Client: A tryptophan in a helix, surrounded by charged residues, marks the site on this bacterial NIPSNAP family protein. The target is: MVRCRAAQHAARQRESPPGGEHTMIYELRIYDAEPGKLSGLNRRFNDHTMNLFARYGIKVVGFWENVDSEDGQLIYICEFADQDAMDVAWDAFRADPDWQAAKAASERDGELVANITSIVMTTTPYAPDQ

The starting antibody Fv is: VH: QVQLVQSGAEVKKPGASVKVSCKGSGYNMIGDRMHWVRQAPGQRLEWIGEIKMSTGKTKYNQKFKGRVTLTVDISASTAYMELSSLRSEDTAVYYCAREGIELPWDIWGQGTLVTVSS VL: DVVMTQSPLSLPVTPGEPASISCRSSQSLLNSRGNNALNWYLQKPGQSPQLLIYGAAFLKSGVPDRFSGSGSGTDFTLKISRVEAEDVGVYYCMQYFPPPYTFGQGTKVEIK

A model of the two together, with the target as the first chain:
């Protein structure tokens, strides 16, 4: 008989979100790196972009790399209260002088990112996290 | 390869309408805010308005309010600008320009010449 | 509306010599985070505007190092340290804070 390890799950108590009236939105971002540029892209995120996300309340659910991509893809998901919060956060990020400086410095020898895909999403009712 | 590709030149009579398209090529434009700008001969570049591709939410320069309509077709990755009640002074090159994910106003379409002749 | 004023409006240059273009705004373009909401564009003959410099001073990737931007608040300058033949066209400054977004008159740079 296999027993579930409920004790690890029970150690985390979180407030339940308001039932059914407000749904967070999520944004999937897929960055296609330029050839040979994935390491520089990861370095810019590590050294600059993550701090800027914290500055503007851009909450990242997680970061991943596509194992099968030829030139590399950096994939992450952000969480926002609603579309207006998302727009305000990204507008502020784009206009931030530390961001603009980091982008200019990291791209002296060419752009790091060939393309960015953005998909705005909501949670399905069958999602396991309730 | 990231480009904005606009529809071709138009010749219109006064009182008509024109609809100019702007299609994103080589990328997904849903996260963009798309701006529209025009340049009449010998005149400054003028901002017409903006549209958020994901929501269709618009903001217009008050100079053009009531004559301009900005729309999106998300499935076609295309933004549209429609200008009605055309006059000869509306003769200009019309541009789309994106406020992209990383930088404001970084990529422009090739321009669409609209000629209004009586 | 924020008025953007460029000087000069016409700039004939000899290849290899420096060029300088001034842009003044009727109000400060400095946002609360210290960024100047000002871009510089070059429109080459028969082409759409292309971004050269963003945030007053930051070079777009692929733009040659002979271009530089400086200034803050209301007074901005674009410099070309040594003009080349491919630099001809009309240069614009543009403010993107606040709407309506506005452009300078343009500075036509041409070879003497």
């Amino acid at each position: 008989m296999v027993r579930c390890r409920a004790a690890q799950h029970a150690a985390r108590q979180r407030e339940s979100p308001p039932g059914g009236e407000h749904t967070m939105i999520y944004e999937l971002r897929i960055y296609d790196a330029e050839p040979g540029k994935l390491s520089g892209l990861n370095r810019r995120f590590n050294d600059h972009t993550m701090n800027l996300f914290a500055r503007y309340g851009i909450k990242v659910v997680g970061f991943w790399e596509n194992v099968d991509s030829e030139d590399g893809q950096l994939i992450y998901i952000c969480e926002f209260a609603d579309q207006d919060a998302m727009d305000v956060a990204w507008d502020a990020f784009r206009a931030d002088p530390d961001w603009q400086a980091a982008k200019a410095a990291s791209e002296r020898d060419g752009e790091l990112v060939a393309n960015i895909t953005s998909i705005v999403m909501t949670t399905t009712p069958y999602a396991p996290d309730q | 390869q990231v480009q904005l590709v606009q529809s071709g030149a138009e010749v219109k009579k006064p009182g008509a309408s024109v609809k100019v398209s702007c299609k994103g090529s080589g990328y997904n434009m849903i996260g963009d805010r798309m701006h529209w700008v025009r340049q009449a001969p010998g005149q400054r570049l003028e901002w017409i308005g903006e549209i958020k591709m994901s929501t269709g939410k618009t903001k217009y320069n008050q100079k053009f309010k009531g004559r301009v309509t900005l729309t999106v077709d998300i499935s076609a990755s295309t933004a549209y600008m429609e200008l009605s009640s055309l006059r000869s002074e509306d003769t200009a090159v019309y541009y789309c320009a994106r406020e992209g994910i990383e930088l404001p106003w970084d990529i422009w379409g090739q321009g669409t010449l609209v000629t209004v002749s009586s | 509306d924020v008025v953007m004023t460029q000087s000069p409006l016409s700039l004939p240059v000899t290849p290899g010599e420096p060029a300088s273009i001034s842009c003044r705004s009727s109000q400060s373009l400095l946002n609360s985070r210290g960024n100047n909401a000002l871009n510089w564009y070059l429109q080459k003959p028969g082409q759409s505007p292309q971004l050269l410099i963003y945030g007053a001073a930051f070079l777009k990737s692929g733009v040659p190092d002979r271009f530089s931007g400086s200034g803050s608040g209301t007074d901005f300058t674009l410099k070309i340290s040594r003009v080349e033949a491919e630099d001809v066209g009309v240069y614009y400054c543009m403010q993107y804070f606040p709407p309506p977004y506005t452009f300078g008159q343009g500075t036509k740079v041409e070879i003497k």

Consultant: Structures and outcomes alike come from computational prediction, not measurement. I label binder residues heavy or light, numbered sequentially along each chain; all others are the target's.

Client: True or false: compared with the start, heavy Ser54→Arg + light Asn35→Ser changes predicted binding very little.

Consultant: False; predicted binding improves greatly, making this the running best. Heavy Ser54 only grazes target Gln83, whereas the longer arginine hydrogen-bonds to Ser118 and lies against Val120. Light Ser35 keeps asparagine's contacts with the Ala95 backbone and Pro97. Arginine's reach may explain the gain, but neither change is isolated.

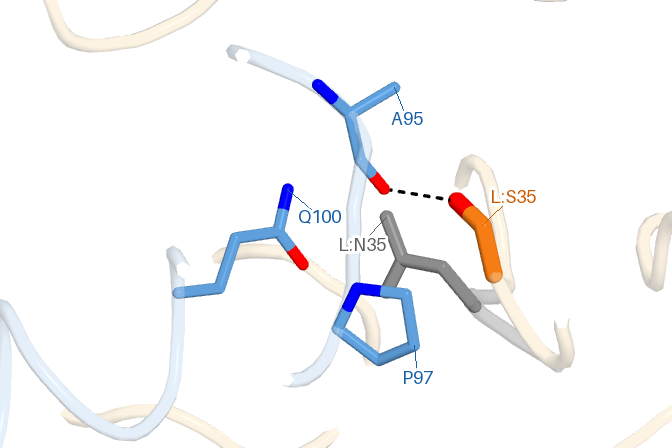
Light Asn35→Ser, old side chain gray and new orange, with target Ala95, Pro97 and Gln100 in blue. The close-ups each come from a single predicted structure, whose polar contacts are dashed; some don't hold up in repeat predictions, and the text doesn't count them.

Client: Is heavy Gly26→Gln + light Ser35→Met expected to keep, gain or lose binding?

Consultant: Likely to keep it, so the running best stands. Heavy position 26 skims target Asn115 either way. Methionine trades serine's hydrogen bond for packing across Ala95, Pro97 and Gln100, while light Asn31 bonds to the Ala95 backbone, perhaps compensating.

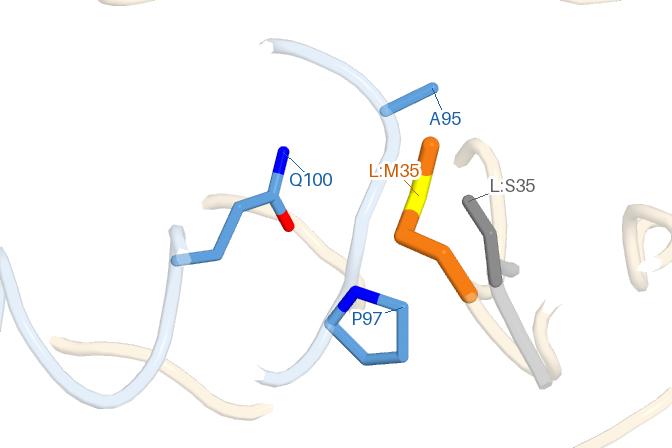
Light Ser35→Met beside target Ala95, Pro97 and Gln100.

Client: Tell me whether heavy Met34→Ile + light Pro98→Glu gains or loses predicted affinity.

Consultant: It gains predicted affinity, and both changes carry forward. Neither position has a lasting target contact before or after, so the contacts do not explain this.

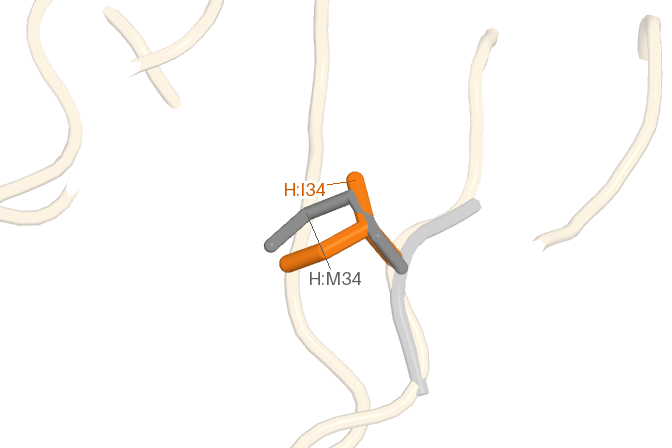
Heavy Met34→Ile, with no target residue near enough to draw.

Client: True or false: against the running best, heavy Ile101→Asp + light Tyr54→Gly hardly alters modelled binding.

Consultant: False; modelled binding deteriorates sharply, and the mutant is dropped. Aspartate pairs with target Arg29 but lacks isoleucine's backbone hydrogen bond to Arg94. Glycine removes tyrosine's packing against Gln100 and its bonds to the Gln100 and Ala104 backbones. Salt bridges to Arg94 and Glu111 also disappear, apparently outweighing the new one.

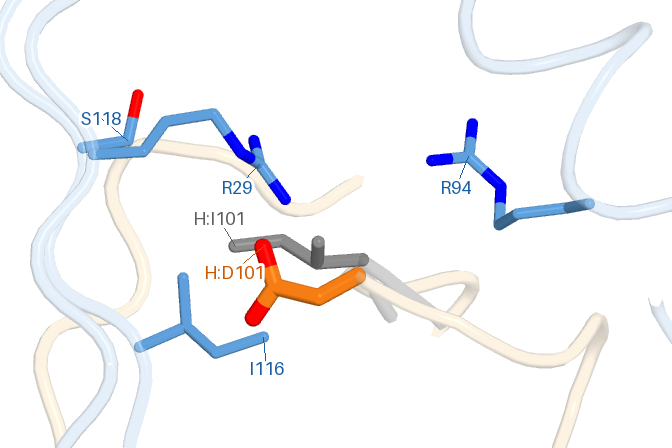
Heavy Ile101→Asp among target Arg29, Arg94, Ile116 and Ser118.

Client: Should I expect heavy Gly100→Val + heavy Ile101→Glu to keep, gain or lose binding?

Consultant: Expect a large loss; neither change stays. Both original residues make backbone hydrogen bonds to target Arg94. The mutant cannot be placed reliably, so its contacts are unknown, though branched valine might distort a loop shaped around glycine.

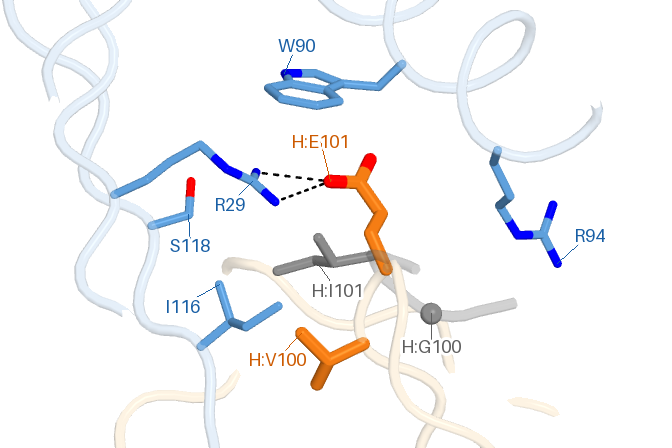
Heavy Gly100→Val + heavy Ile101→Glu with target Arg29, Trp90, Arg94 and Ile116.

Client: Tell me whether heavy Gly100→Tyr + light Tyr54→Gln gains or loses computed affinity.

Consultant: It loses much computed affinity and is set aside. Heavy Tyr100 touches target Ile116, which heavy Ile101 no longer does, and forfeits glycine's bond to Arg94. Light Gln54 still meets Gln100 but lacks tyrosine's two bonds to the target backbone. Either change could be responsible.

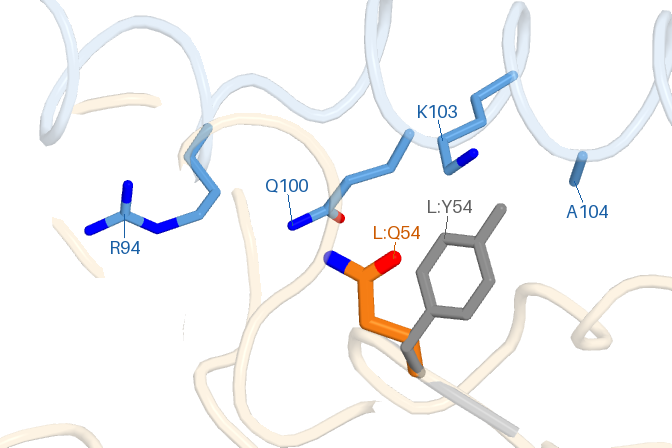
Light Tyr54→Gln with target Arg94, Gln100, Lys103 and Ala104.

Client: True or false: light Tyr54→Thr + light Ser61→Lys changes predicted binding very little.

Consultant: False; predicted binding falls steeply, and the running best stands. Tyrosine hydrogen-bonds to the target backbone at Gln100 and Ala104, serine at Glu107 and Glu111. No dependable arrangement emerges for the mutant, so blaming the loss of those hydroxyls is an inference.

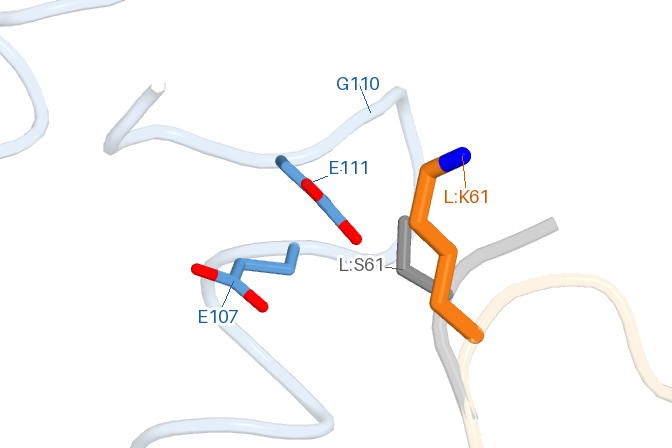
Light Ser61→Lys with target Glu107, Gly110 and Glu111.

Client: Is heavy Tyr27→Asp + light Ser61→Asp likely to keep, gain or lose binding?

Consultant: Likely to lose a great deal, so neither is kept. Heavy position 27 remains at the fringe, by target Asn115. Light Asp61 replaces serine's hydrogen bonds with a negative charge pressed against Glu107 and Glu111, which plausibly repel it.

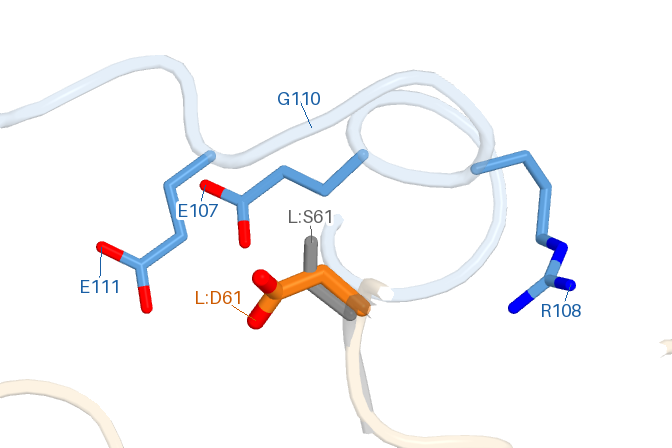
Light Ser61→Asp beside target Glu107, Arg108 and Glu111.

Client: Tell me whether heavy Lys52→Arg + light Ser61→Arg gains or loses modelled affinity.

Consultant: It loses modelled affinity heavily and is discarded. Heavy Arg52 keeps lysine's salt bridge to target Asp87 and adds Asp91. Light Arg61 pairs with Glu111, but serine's hydrogen bonds vanish, as do the bridges from light Lys60 to Glu111 and light Asp65 to Arg108. A complementary charge may simply disrupt existing pairs.

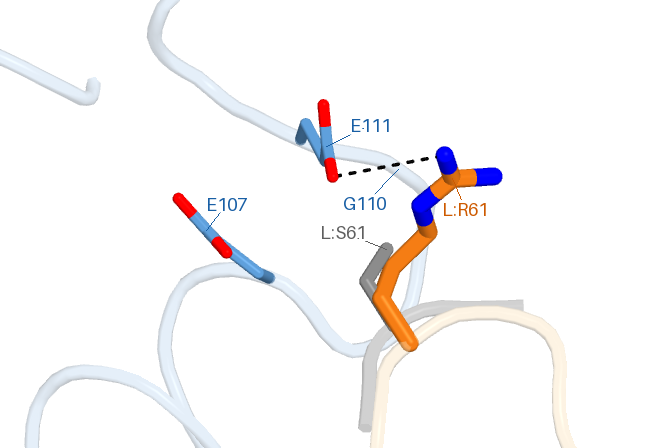
Light Ser61→Arg beside target Glu107, Gly110 and Glu111.

Client: True or false: heavy Glu102→Asp + light Ser61→Lys hardly alters computed binding.

Consultant: False; computed binding deteriorates greatly, and both are dropped. Heavy Glu102 bridges target Arg44 and Lys103 while contacting Trp99 and Ile116. Aspartate, one carbon shorter, retains only Lys103. Light Lys61 loses serine's bonds and takes Glu111 from light Lys60, so both changes may cost something.

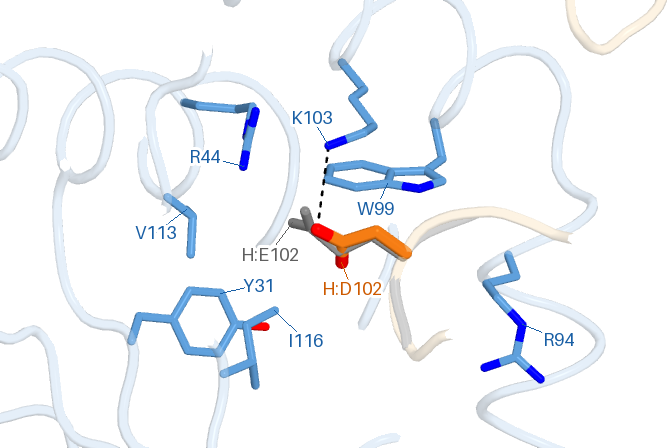
Heavy Glu102→Asp among target Arg44, Trp99, Lys103 and Ile116.

Client: Is heavy Arg54→Leu + light Arg33→Val expected to keep, gain or lose binding?

Consultant: Likely to lose substantially, leaving the running best in place. Leucine preserves the contact with target Val120 but cannot hydrogen-bond to Ser118. Light Arg33 bonds to and rests against Tyr56, which valine scarcely reaches. Length and polarity seem useful at one or both positions.

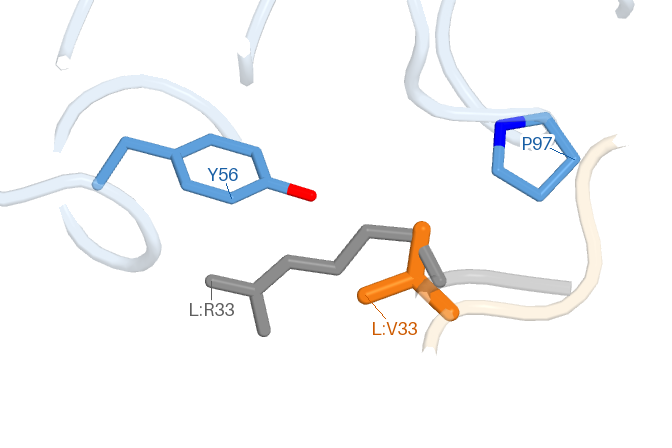
Light Arg33→Val near target Tyr56 and Pro97.

Client: Tell me whether light Phe58→Tyr + light Tyr96→Gly gains or loses predicted affinity.

Consultant: Neither; predicted affinity is about level, and the mutant is not adopted. Either ring at light 58 covers target Gln100, Ala101 and Ala104. Light Tyr96 only brushes Gln100, so glycine probably sacrifices little. Heavy Gly100 and heavy Pro104 lose their Arg94 contacts without evident cost.

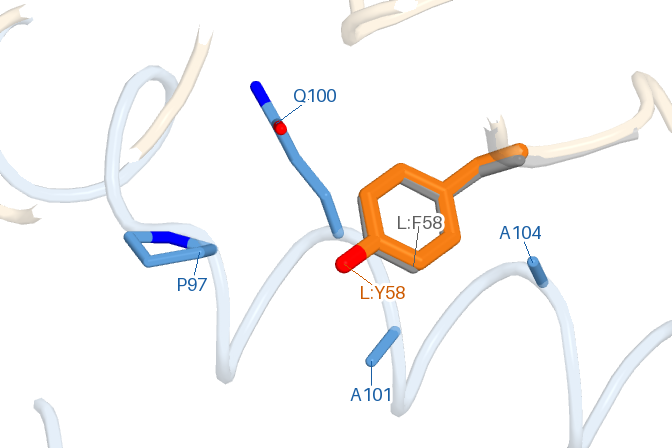
Light Phe58→Tyr with target Gln100, Ala101 and Ala104.

Client: True or false: heavy Ile101→Phe + light Ser35→Gly changes modelled binding very little.

Consultant: False; modelled binding improves, giving a new running best. Phenylalanine lacks isoleucine's backbone bond to target Arg94 but extends its packing from Ile116 to Arg29 and Ser118. Glycine gives up serine's hydrogen bonding, while light Asn31 picks up the Ala95 backbone and light Val63 bonds to Arg108. The ring, a resettled light chain or both could account for it.

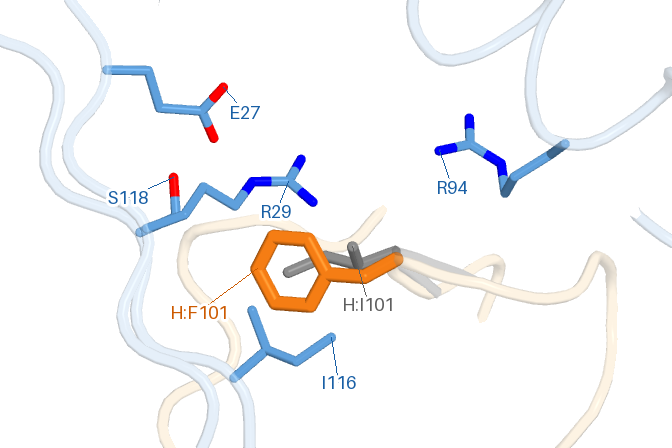
Heavy Ile101→Phe among target Arg29, Ile116 and Ser118.

Client: Should I expect heavy Glu102→Tyr + light Asn31→Trp to keep, gain or lose binding?

Consultant: Expect a loss; neither carries forward. Tyrosine lies against target Trp99, Lys103, Val113 and Ile116 but cannot make glutamate's two salt bridges. Tryptophan exchanges asparagine's hydrogen bond for contact with Val2, Cys4 and Ala95. Extra packing seems not to repay the lost polar interactions.

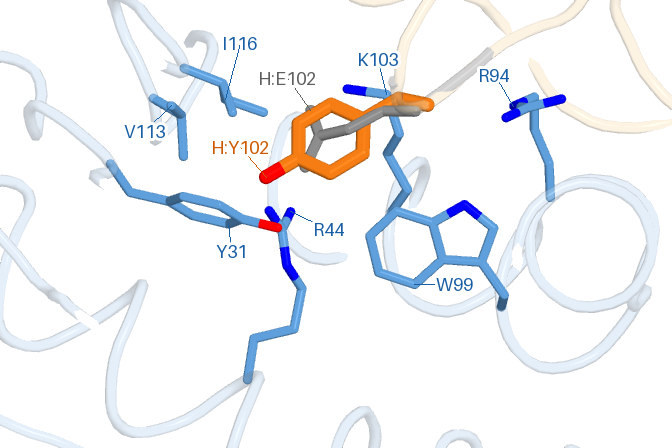
Heavy Glu102→Tyr among target Arg44, Trp99, Lys103 and Val113.

Client: Tell me whether heavy Arg33→Lys + heavy Phe101→Ala gains or loses computed affinity.

Consultant: Neither; computed affinity is roughly unchanged, and the running best stays. Lysine loses arginine's salt bridge to target Asp91, but also its closeness to positive Arg94. Alanine retains only Ile116. Either the ring matters little or reduced repulsion offsets its removal.

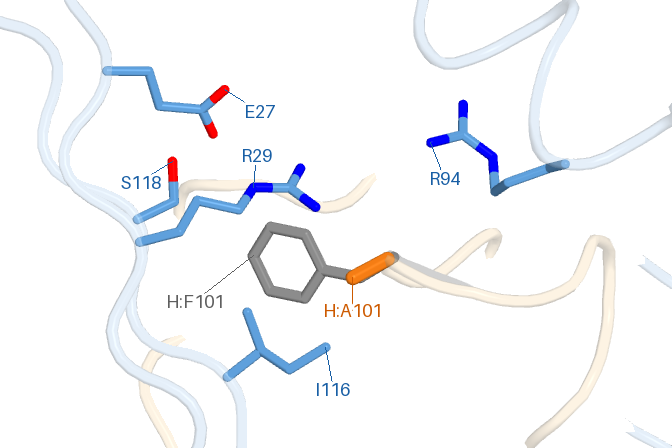
Heavy Phe101→Ala with target Arg29, Arg94, Ile116 and Ser118.

Client: True or false: light Gly35→Trp + light Tyr54→Glu hardly alters predicted binding.

Consultant: False; predicted binding drops sharply, and the mutant is rejected. Its placement is too uncertain to assign contacts. Tryptophan might crowd target Ala95 and Pro97, which glycine just skirts, and glutamate may fail to replace tyrosine's hold on Gln100 and Ala104.

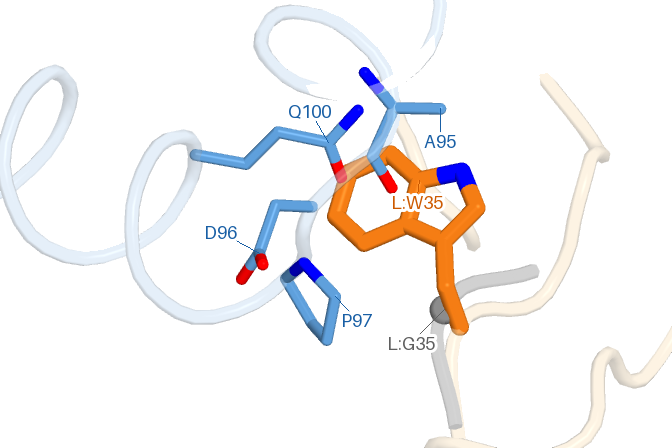
Light Gly35→Trp, overlaid on the running best's pose, with target Ala95, Asp96, Pro97 and Gln100.

Client: Which design comes out best overall?

Consultant: The one combining heavy Met34→Ile + heavy Ser54→Arg + heavy Ile101→Phe + light Asn35→Gly + light Pro98→Glu, predicted to bind far better than the start: VH: QVQLVQSGAEVKKPGASVKVSCKGSGYNMIGDRIHWVRQAPGQRLEWIGEIKMRTGKTKYNQKFKGRVTLTVDISASTAYMELSSLRSEDTAVYYCAREGFELPWDIWGQGTLVTVSS VL: DVVMTQSPLSLPVTPGEPASISCRSSQSLLNSRGGNALNWYLQKPGQSPQLLIYGAAFLKSGVPDRFSGSGSGTDFTLKISRVEAEDVGVYYCMQYFEPPYTFGQGTKVEIK

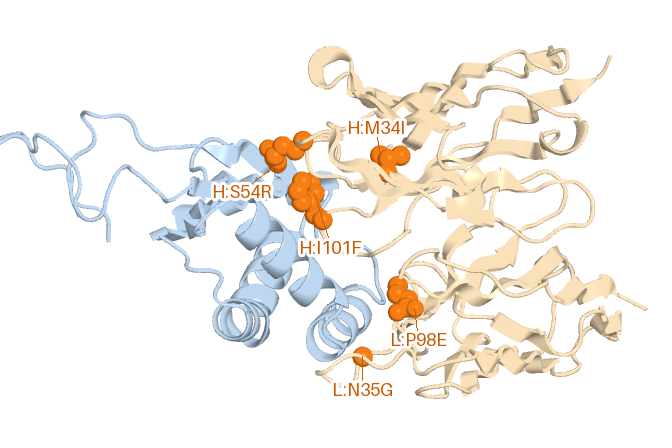
The final complex, target pale blue and binder pale orange, with side chains that differ from the start as orange spheres.

Client: What does this target want from a binder?

Consultant: The changes come in pairs, so single-position preferences are inferences. The predictions favor glutamate at heavy 102, long enough to bridge target Arg44 and Lys103 beside Trp99, and arginine at heavy 54, reaching Ser118 and Val120. They favor glycine at heavy 100 and a nonpolar side chain at heavy 101 against Ile116, not necessarily a large one.

On the light chain, they favor tyrosine at 54 and serine at 61 for hydrogen bonds to the target backbone, a ring at 58 over the helix, arginine at 33, and a small residue at 35, though methionine is tolerated. They argue against bulk at heavy 100, acids at heavy 101, replacing light Tyr54, and either charge at light 61. A new salt bridge appears to be a poor trade when it costs established ones, such as that between light Lys60 and target Glu111.